Shaping an antibody Fv against a molybdopterin synthase sulfur carrier subunit

The surface covered by this antibody Fv was a largely helical patch, bordered by strand and loop residues, on the molybdopterin synthase sulfur carrier subunit from Planctomycetota. All structures and binding changes described here were computed predictions, not measurements.

Target sequence: MGRVADEGIMLQVKLFAQARQLAGSTQIELPWSDGQNVSRLKTELGQRCPALVPLIPSLLVAINNVYAANEAEIRCSDEVACFPPVSGG

Starting Fv sequences: VH: QVQLVQSGAEVQKPGASVKVSCKASGYTFTDYLMNWVRQATGQGLEWMGWMEPEYGITGYAQKFQGRVTLTRNTSISTAYMELTSLRSEDTAVYYCATMPRIPPPGKDYFPYWGQGTLVTVSS VL: DIQLTQSPSSLSASVGDSVTITCRASQGTYSDLAWYQQRPGKVPEVLIYATSSLASGVPSRFSGSGSGTDFTLTISSLQPEDVATYYCQKWYLGLDTFGQGTRLEIK

Residues were numbered sequentially along each chain, without an antibody numbering scheme. In the starting model, heavy-chain L33 and W50 and light-chain W91 gathered around target P50. Heavy-chain Y55, I57 and R101 met the helical stretch from target Q21 to A23, while other residues of CDR-H3 reached target I28, Q47 and R48. Light-chain Y30 lay against target Q47, and light-chain L93 covered target T43, G46 and Q47. Each design was made from, and compared with, the best one so far, called the reference.

The first design carried heavy-chain P104A, which the model said greatly weakened the interface. This CDR-H3 proline had only grazed target R48, yet the alanine variant could not be placed reliably on the target. So slight a contact did not explain the loss. The proline ring, which restricts backbone rotation, may instead have held the loop in shape.

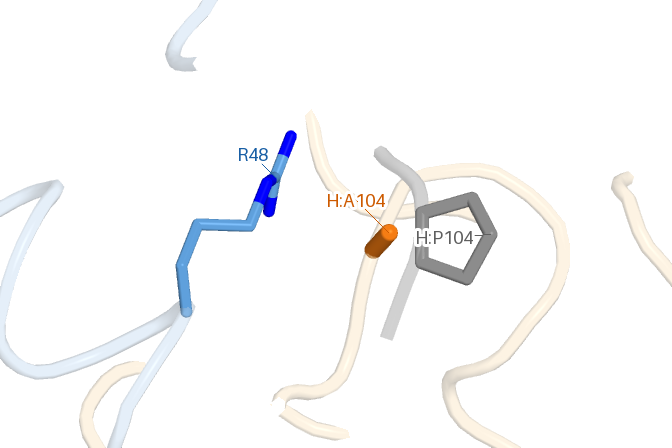
Heavy-chain P104A beside target R48, with the old side chain in gray, the new one in orange and the target in blue. Only one of the repeated predictions is pictured each time, with dashes for its possible hydrogen bonds; the text goes by what most predictions agree on, which may be fewer bonds.

With heavy-chain R101N, predicted binding dropped sharply. The arginine, also in CDR-H3, had formed hydrogen bonds to the backbone of target L22 and A23, and no dependable complex emerged without it. Asparagine can donate hydrogen bonds too, but it was probably too short to span the same distance.

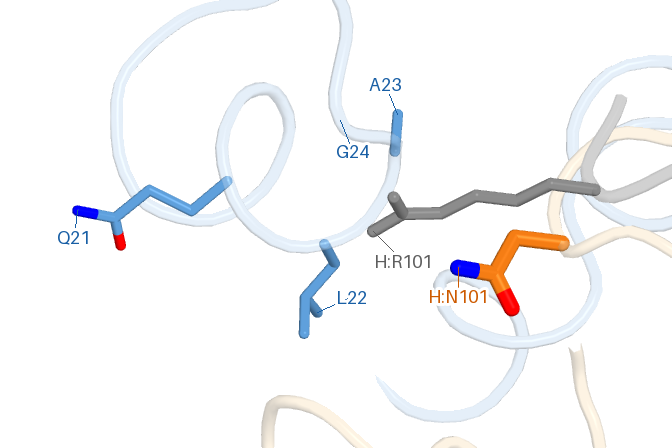
Heavy-chain R101N with target Q21, L22, A23 and G24.

With heavy-chain P104I in place, the Fv was predicted to fall far below the reference. The light touch of proline on target R48 gave way to an uncertain placement of the whole Fv. A larger hydrophobic side chain had failed as alanine had, which suggested that the backbone geometry of proline mattered more than its nonpolar surface.

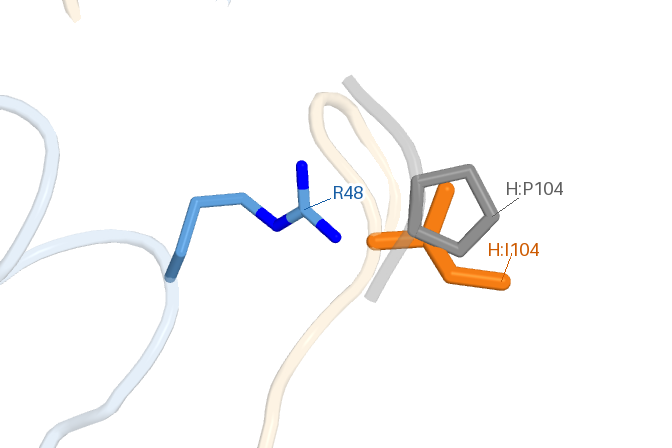
Heavy-chain P104I next to target R48.

In the model, heavy-chain I57L+P104D left the Fv much worse at binding. The isoleucine, in CDR-H2, had rested against target L22 and the proline had brushed target R48, but the new contacts could not be assigned with confidence. Loss of the proline was the likelier cause, given the earlier substitutions there, although the effect of the leucine was not isolated.

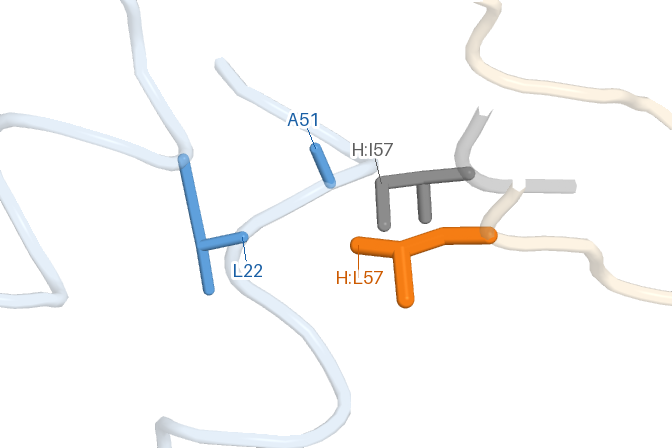
Heavy-chain I57L with target L22 and A51.

The model indicated that heavy-chain R101F severely weakened the interface. The hydrogen bonds to the backbone of target L22 and A23 were replaced by no convincing arrangement. Phenylalanine is large but has no side-chain donor, so bulk alone apparently could not do the work of arginine.

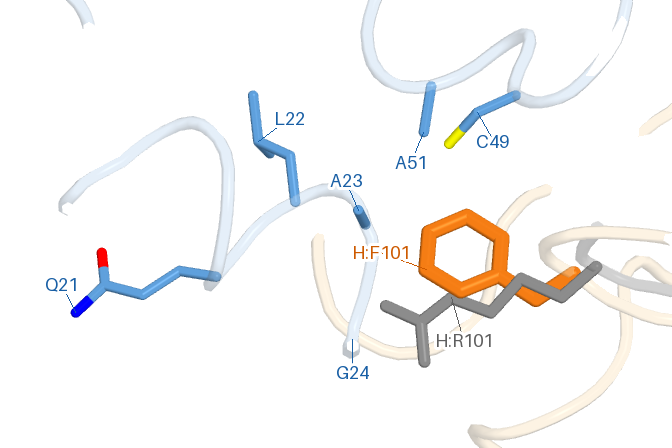
Heavy-chain R101F among target Q21 to G24, C49 and A51.

Given heavy-chain D108Y + light-chain L95I, predicted binding rose. The CDR-H3 aspartate had made a hydrogen bond to target Q47, whereas the tyrosine lay against both target Q47 and R48. Glutamine and arginine have hydrocarbon stems and flat polar ends, against which an aromatic ring can settle. Light-chain position 95, in CDR-L3, had no lasting target contact before or after. The tyrosine was therefore the more plausible contributor, though neither substitution was tested alone. Both were carried forward in the new reference.

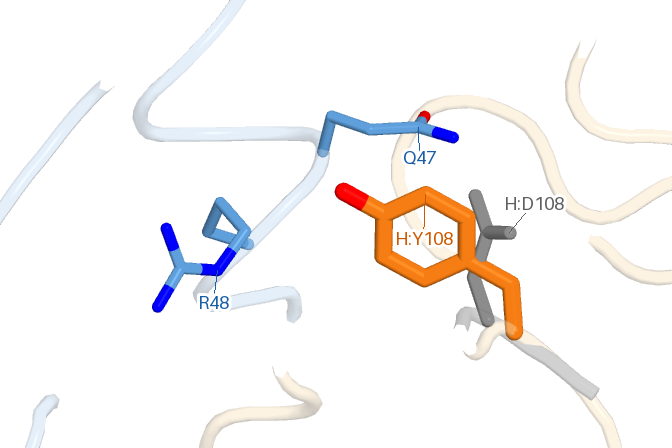
Heavy-chain D108Y alongside target Q47 and R48.

With heavy-chain Y108L + light-chain A55I, the modelled Fv roughly matched the reference. Leucine only skimmed target Q47, where tyrosine had covered target Q47 and R48, and light-chain position 55 in CDR-L2 made no consistent contact in either form. The aromatic ring thus seemed dispensable, unless the light-chain substitution compensated indirectly. Neither substitution was kept.

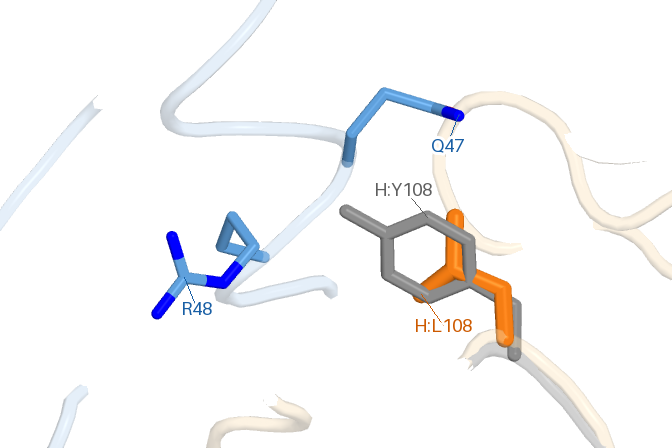
Heavy-chain Y108L with target Q47 and R48.

Heavy-chain R101Q + light-chain L93S left the Fv far poorer at binding in the model. In the reference, the arginine had bonded to the backbone of target Q21, L22 and A23. The CDR-L3 leucine had covered target T43, G46 and Q47, with its own backbone hydrogen-bonded to that glutamine. The variant had no trustworthy bound position, and because both sites changed together, the loss could not be divided between them.

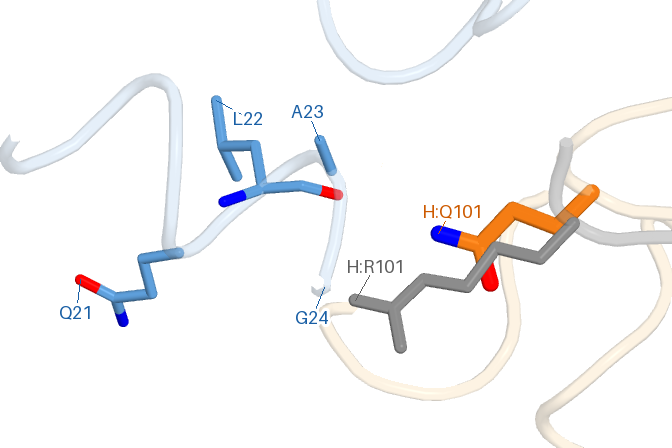
Heavy-chain R101Q near target Q21 to G24.

According to the model, heavy-chain I57Q strengthened the interface. Glutamine leaned on target L22 just as isoleucine had, so the contacts did not explain the gain. Possibly its unbranched stem preserved the nonpolar contact while its amide was better suited to the surrounding water. The substitution was retained, and this design became the reference.

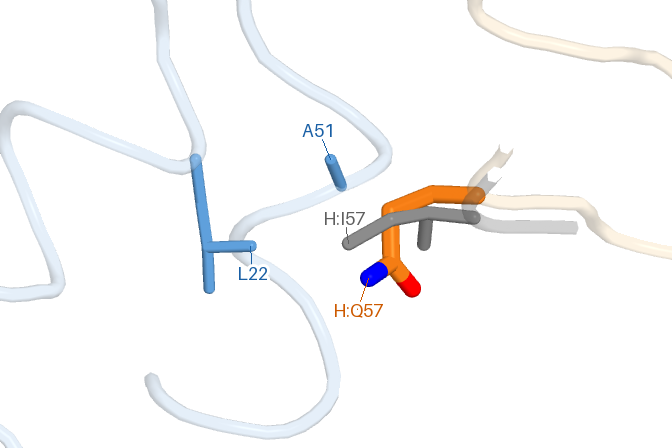
Heavy-chain I57Q beside target L22 and A51.

Predicted binding fell with heavy-chain P103K. The backbone of this CDR-H3 residue remained hydrogen-bonded to target R48, and lysine added a bond between the two backbones as well as contact with target R48 and P50. Other heavy-chain residues gained contacts with target A23 and A51. However, heavy-chain P105 left target P31, and light-chain W91 lost its hydrogen bond to the backbone of target Q47. The added contacts may not have repaid the cost of a more flexible, differently seated loop.

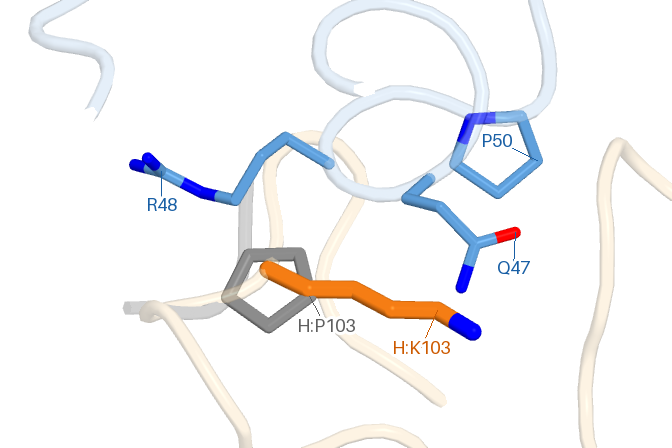
Heavy-chain P103K with target Q47, R48 and P50.

Carrying heavy-chain Y108W, the Fv was predicted to underperform the reference by a wide margin. Tryptophan lay against target Q47 and R48 as tyrosine had, and heavy-chain R101 gained contact with target A23. Nothing in these contacts accounted for the decline. The larger ring system may have been difficult to accommodate at a site where leucine had apparently sufficed.

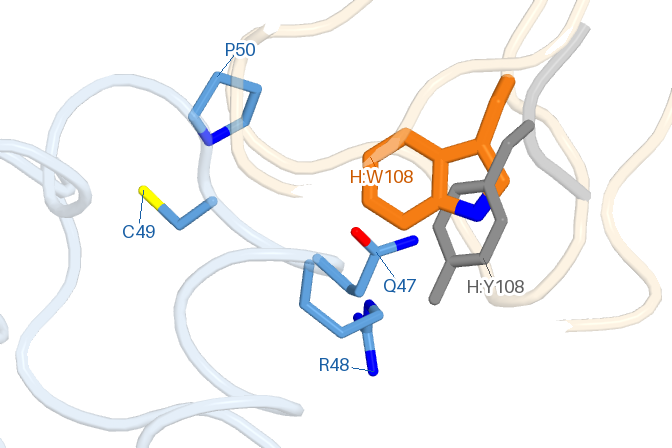
Heavy-chain Y108W among target Q47, R48, C49 and P50.

In the model, light-chain L93A made the Fv worse at binding. The hydrogen bond from its backbone to target Q47 survived, but alanine did not reach target T43 and G46. Glycine leaves an open patch on a helix, which the leucine had probably filled. Heavy-chain E52 and Y55 gained contacts with target A51 and L22, respectively, but heavy-chain P105 parted from target P31 and light-chain W91 lost its bond to the target Q47 backbone.

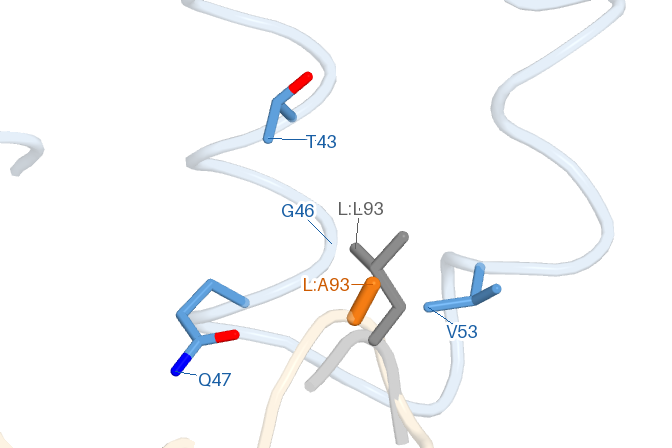
Light-chain L93A with target T43, G46, Q47 and V53.

The model said that light-chain S31G left the interface about as strong as before. Neither serine nor glycine at this CDR-L1 position touched the target consistently, so removing the small side chain presumably cost little. The reference kept its serine.

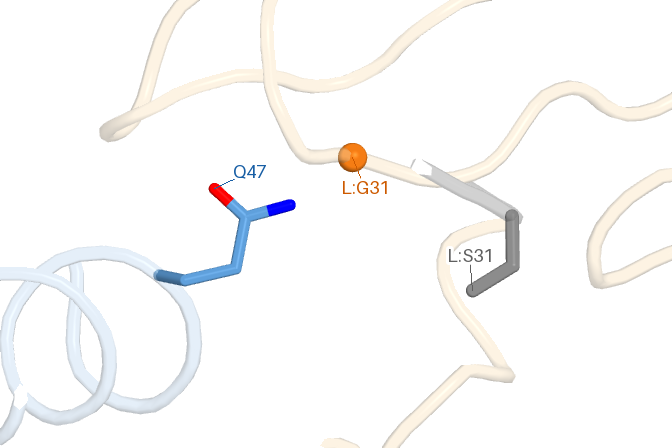
Light-chain S31G and target Q47, with the old Fv laid onto the new pose.

Given light-chain L93D, computed binding dropped steeply. Like alanine, aspartate kept its backbone hydrogen bond to target Q47 but gave up target T43 and G46. Despite new heavy-chain contacts with target A23 and A51, heavy-chain I102 and P105 lost target C49 and P31, respectively, and light-chain W91 again lost its bond to the target Q47 backbone. The greater penalty than with alanine suggested an added cost for placing a charge where a nonpolar side chain had fitted.

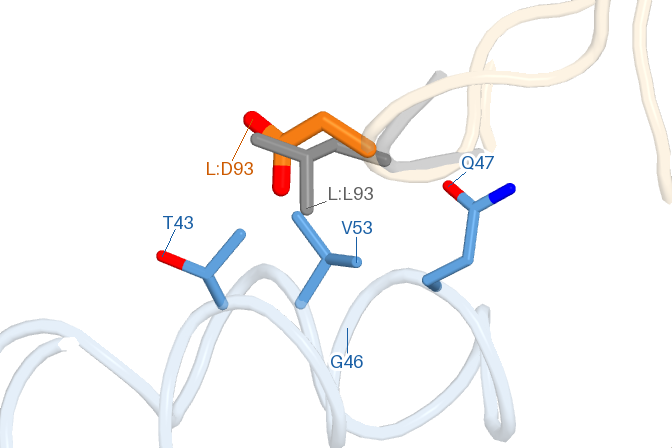
Light-chain L93D near target T43, G46, Q47 and V53.

With heavy-chain P103K+K107Y in place, the Fv was predicted to trail far behind the reference. Lysine bonded backbone to backbone with target R48, in place of the earlier hydrogen bond from the proline backbone. Position 107 of CDR-H3, previously without a stable contact, now lay against target R3 and A5 and hydrogen-bonded to their backbone. The Fv shifted, gaining heavy-chain contacts with target P50 and A51, while heavy-chain Q57 left target L22 and light-chain W91 lost its bond to the target Q47 backbone. Reaching the target's N-terminal segment may have drawn the Fv out of position, although the lysine had already been unfavorable alone.

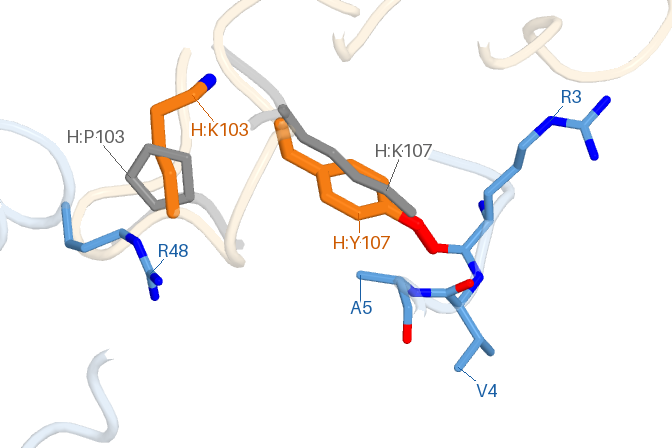
Heavy-chain P103K+K107Y with target R3, V4, A5 and R48.

Light-chain G94W appeared in the model to leave the Fv much less able to bind. This CDR-L3 glycine had sat just within reach of target G46 and P50, and the tryptophan variant found no well-defined position. There was probably too little room for an indole ring, or the loop needed a conformation that glycine adopts most easily.

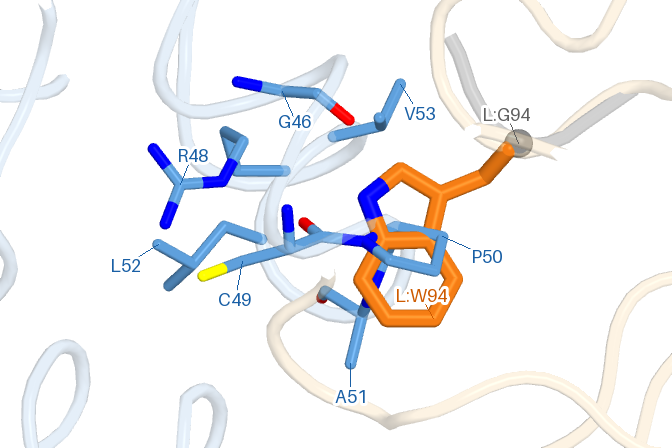
Light-chain G94W with target G46 and R48 to V53, the variant laid onto the earlier design's pose.

The model indicated that heavy-chain R101K weakened the interface. Lysine made only glancing contacts with target L22 to G24 and R48 to P50, without arginine's hydrogen bonds to the backbone of target L22 and A23. The loss was milder than with the other replacements here. Length and positive charge therefore seemed to help, but not to replace the flat guanidinium group, which can engage several carbonyls at once.

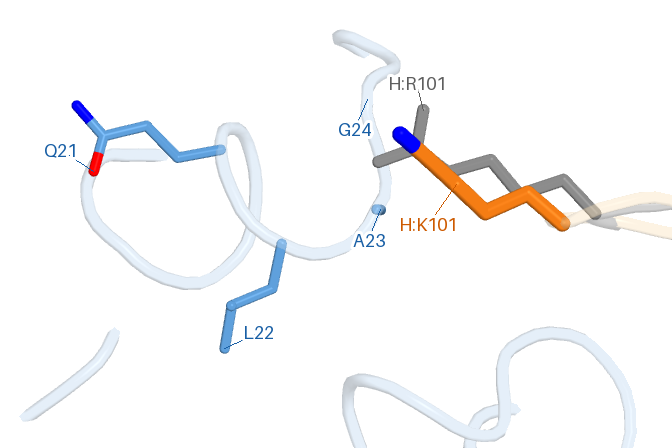
Heavy-chain R101K beside target Q21, L22, A23 and G24.

With heavy-chain Y108T, predicted binding declined. Threonine scarcely reached target Q47 and no longer met target R48. Heavy-chain contacts appeared at target A23 and A51, while heavy-chain P105 lost target P31 and light-chain W91 lost its bond to the target Q47 backbone. Leucine had been tolerated with similarly sparse contact, so the shorter, more polar, beta-branched threonine may have supported the loop less well.

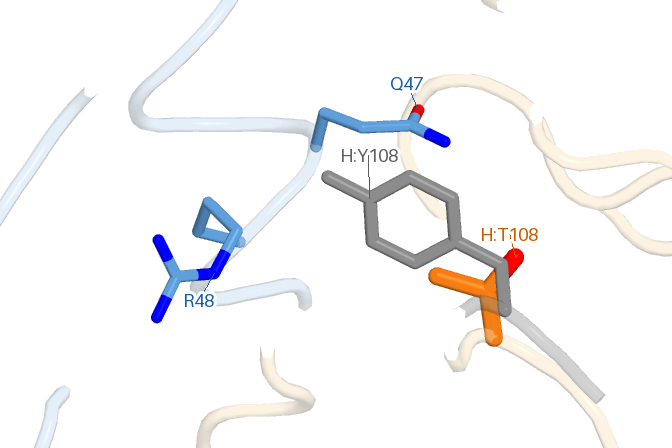
Heavy-chain Y108T next to target Q47 and R48.

The best design overall combined heavy-chain I57Q+D108Y with light-chain L95I. It was predicted to bind far better than the starting Fv, although its modelled interface carried only moderate confidence.

Final Fv sequences: VH: QVQLVQSGAEVQKPGASVKVSCKASGYTFTDYLMNWVRQATGQGLEWMGWMEPEYGQTGYAQKFQGRVTLTRNTSISTAYMELTSLRSEDTAVYYCATMPRIPPPGKYYFPYWGQGTLVTVSS VL: DIQLTQSPSSLSASVGDSVTITCRASQGTYSDLAWYQQRPGKVPEVLIYATSSLASGVPSRFSGSGSGTDFTLTISSLQPEDVATYYCQKWYLGIDTFGQGTRLEIK

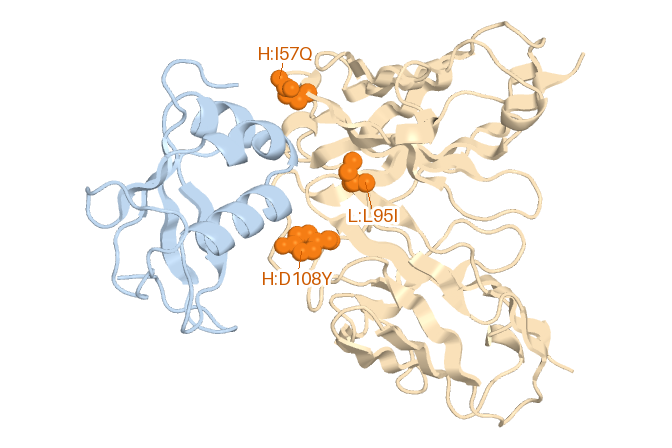
The final complex, with the target in pale blue, the Fv in pale orange and the side chains that differ from the start as orange spheres.

The predictions favored a binder that held both helical stretches of this surface. At target L22 and A23, they favored arginine at heavy-chain 101 to bond with the backbone, and glutamine over isoleucine at heavy-chain 57. Along target T43 to R48, they favored a hydrophobic leucine at light-chain 93 and tyrosine at heavy-chain 108, with leucine a possible alternative there, though both residues at 108 were introduced alongside other substitutions. Heavy-chain L33 and W50 and light-chain W91 provided a nonpolar setting for target P50, but were never varied.

The predictions also favored keeping the residues likely to shape the loops, namely the prolines at heavy-chain 103 and 104 and the glycine at light-chain 94. They disfavored every tested replacement of heavy-chain R101, a small or acidic side chain at light-chain 93, bulky tryptophan at light-chain 94, and tryptophan or threonine at heavy-chain 108. New contacts brought no predicted benefit when they came at the expense of the established fit around target L22 and Q47.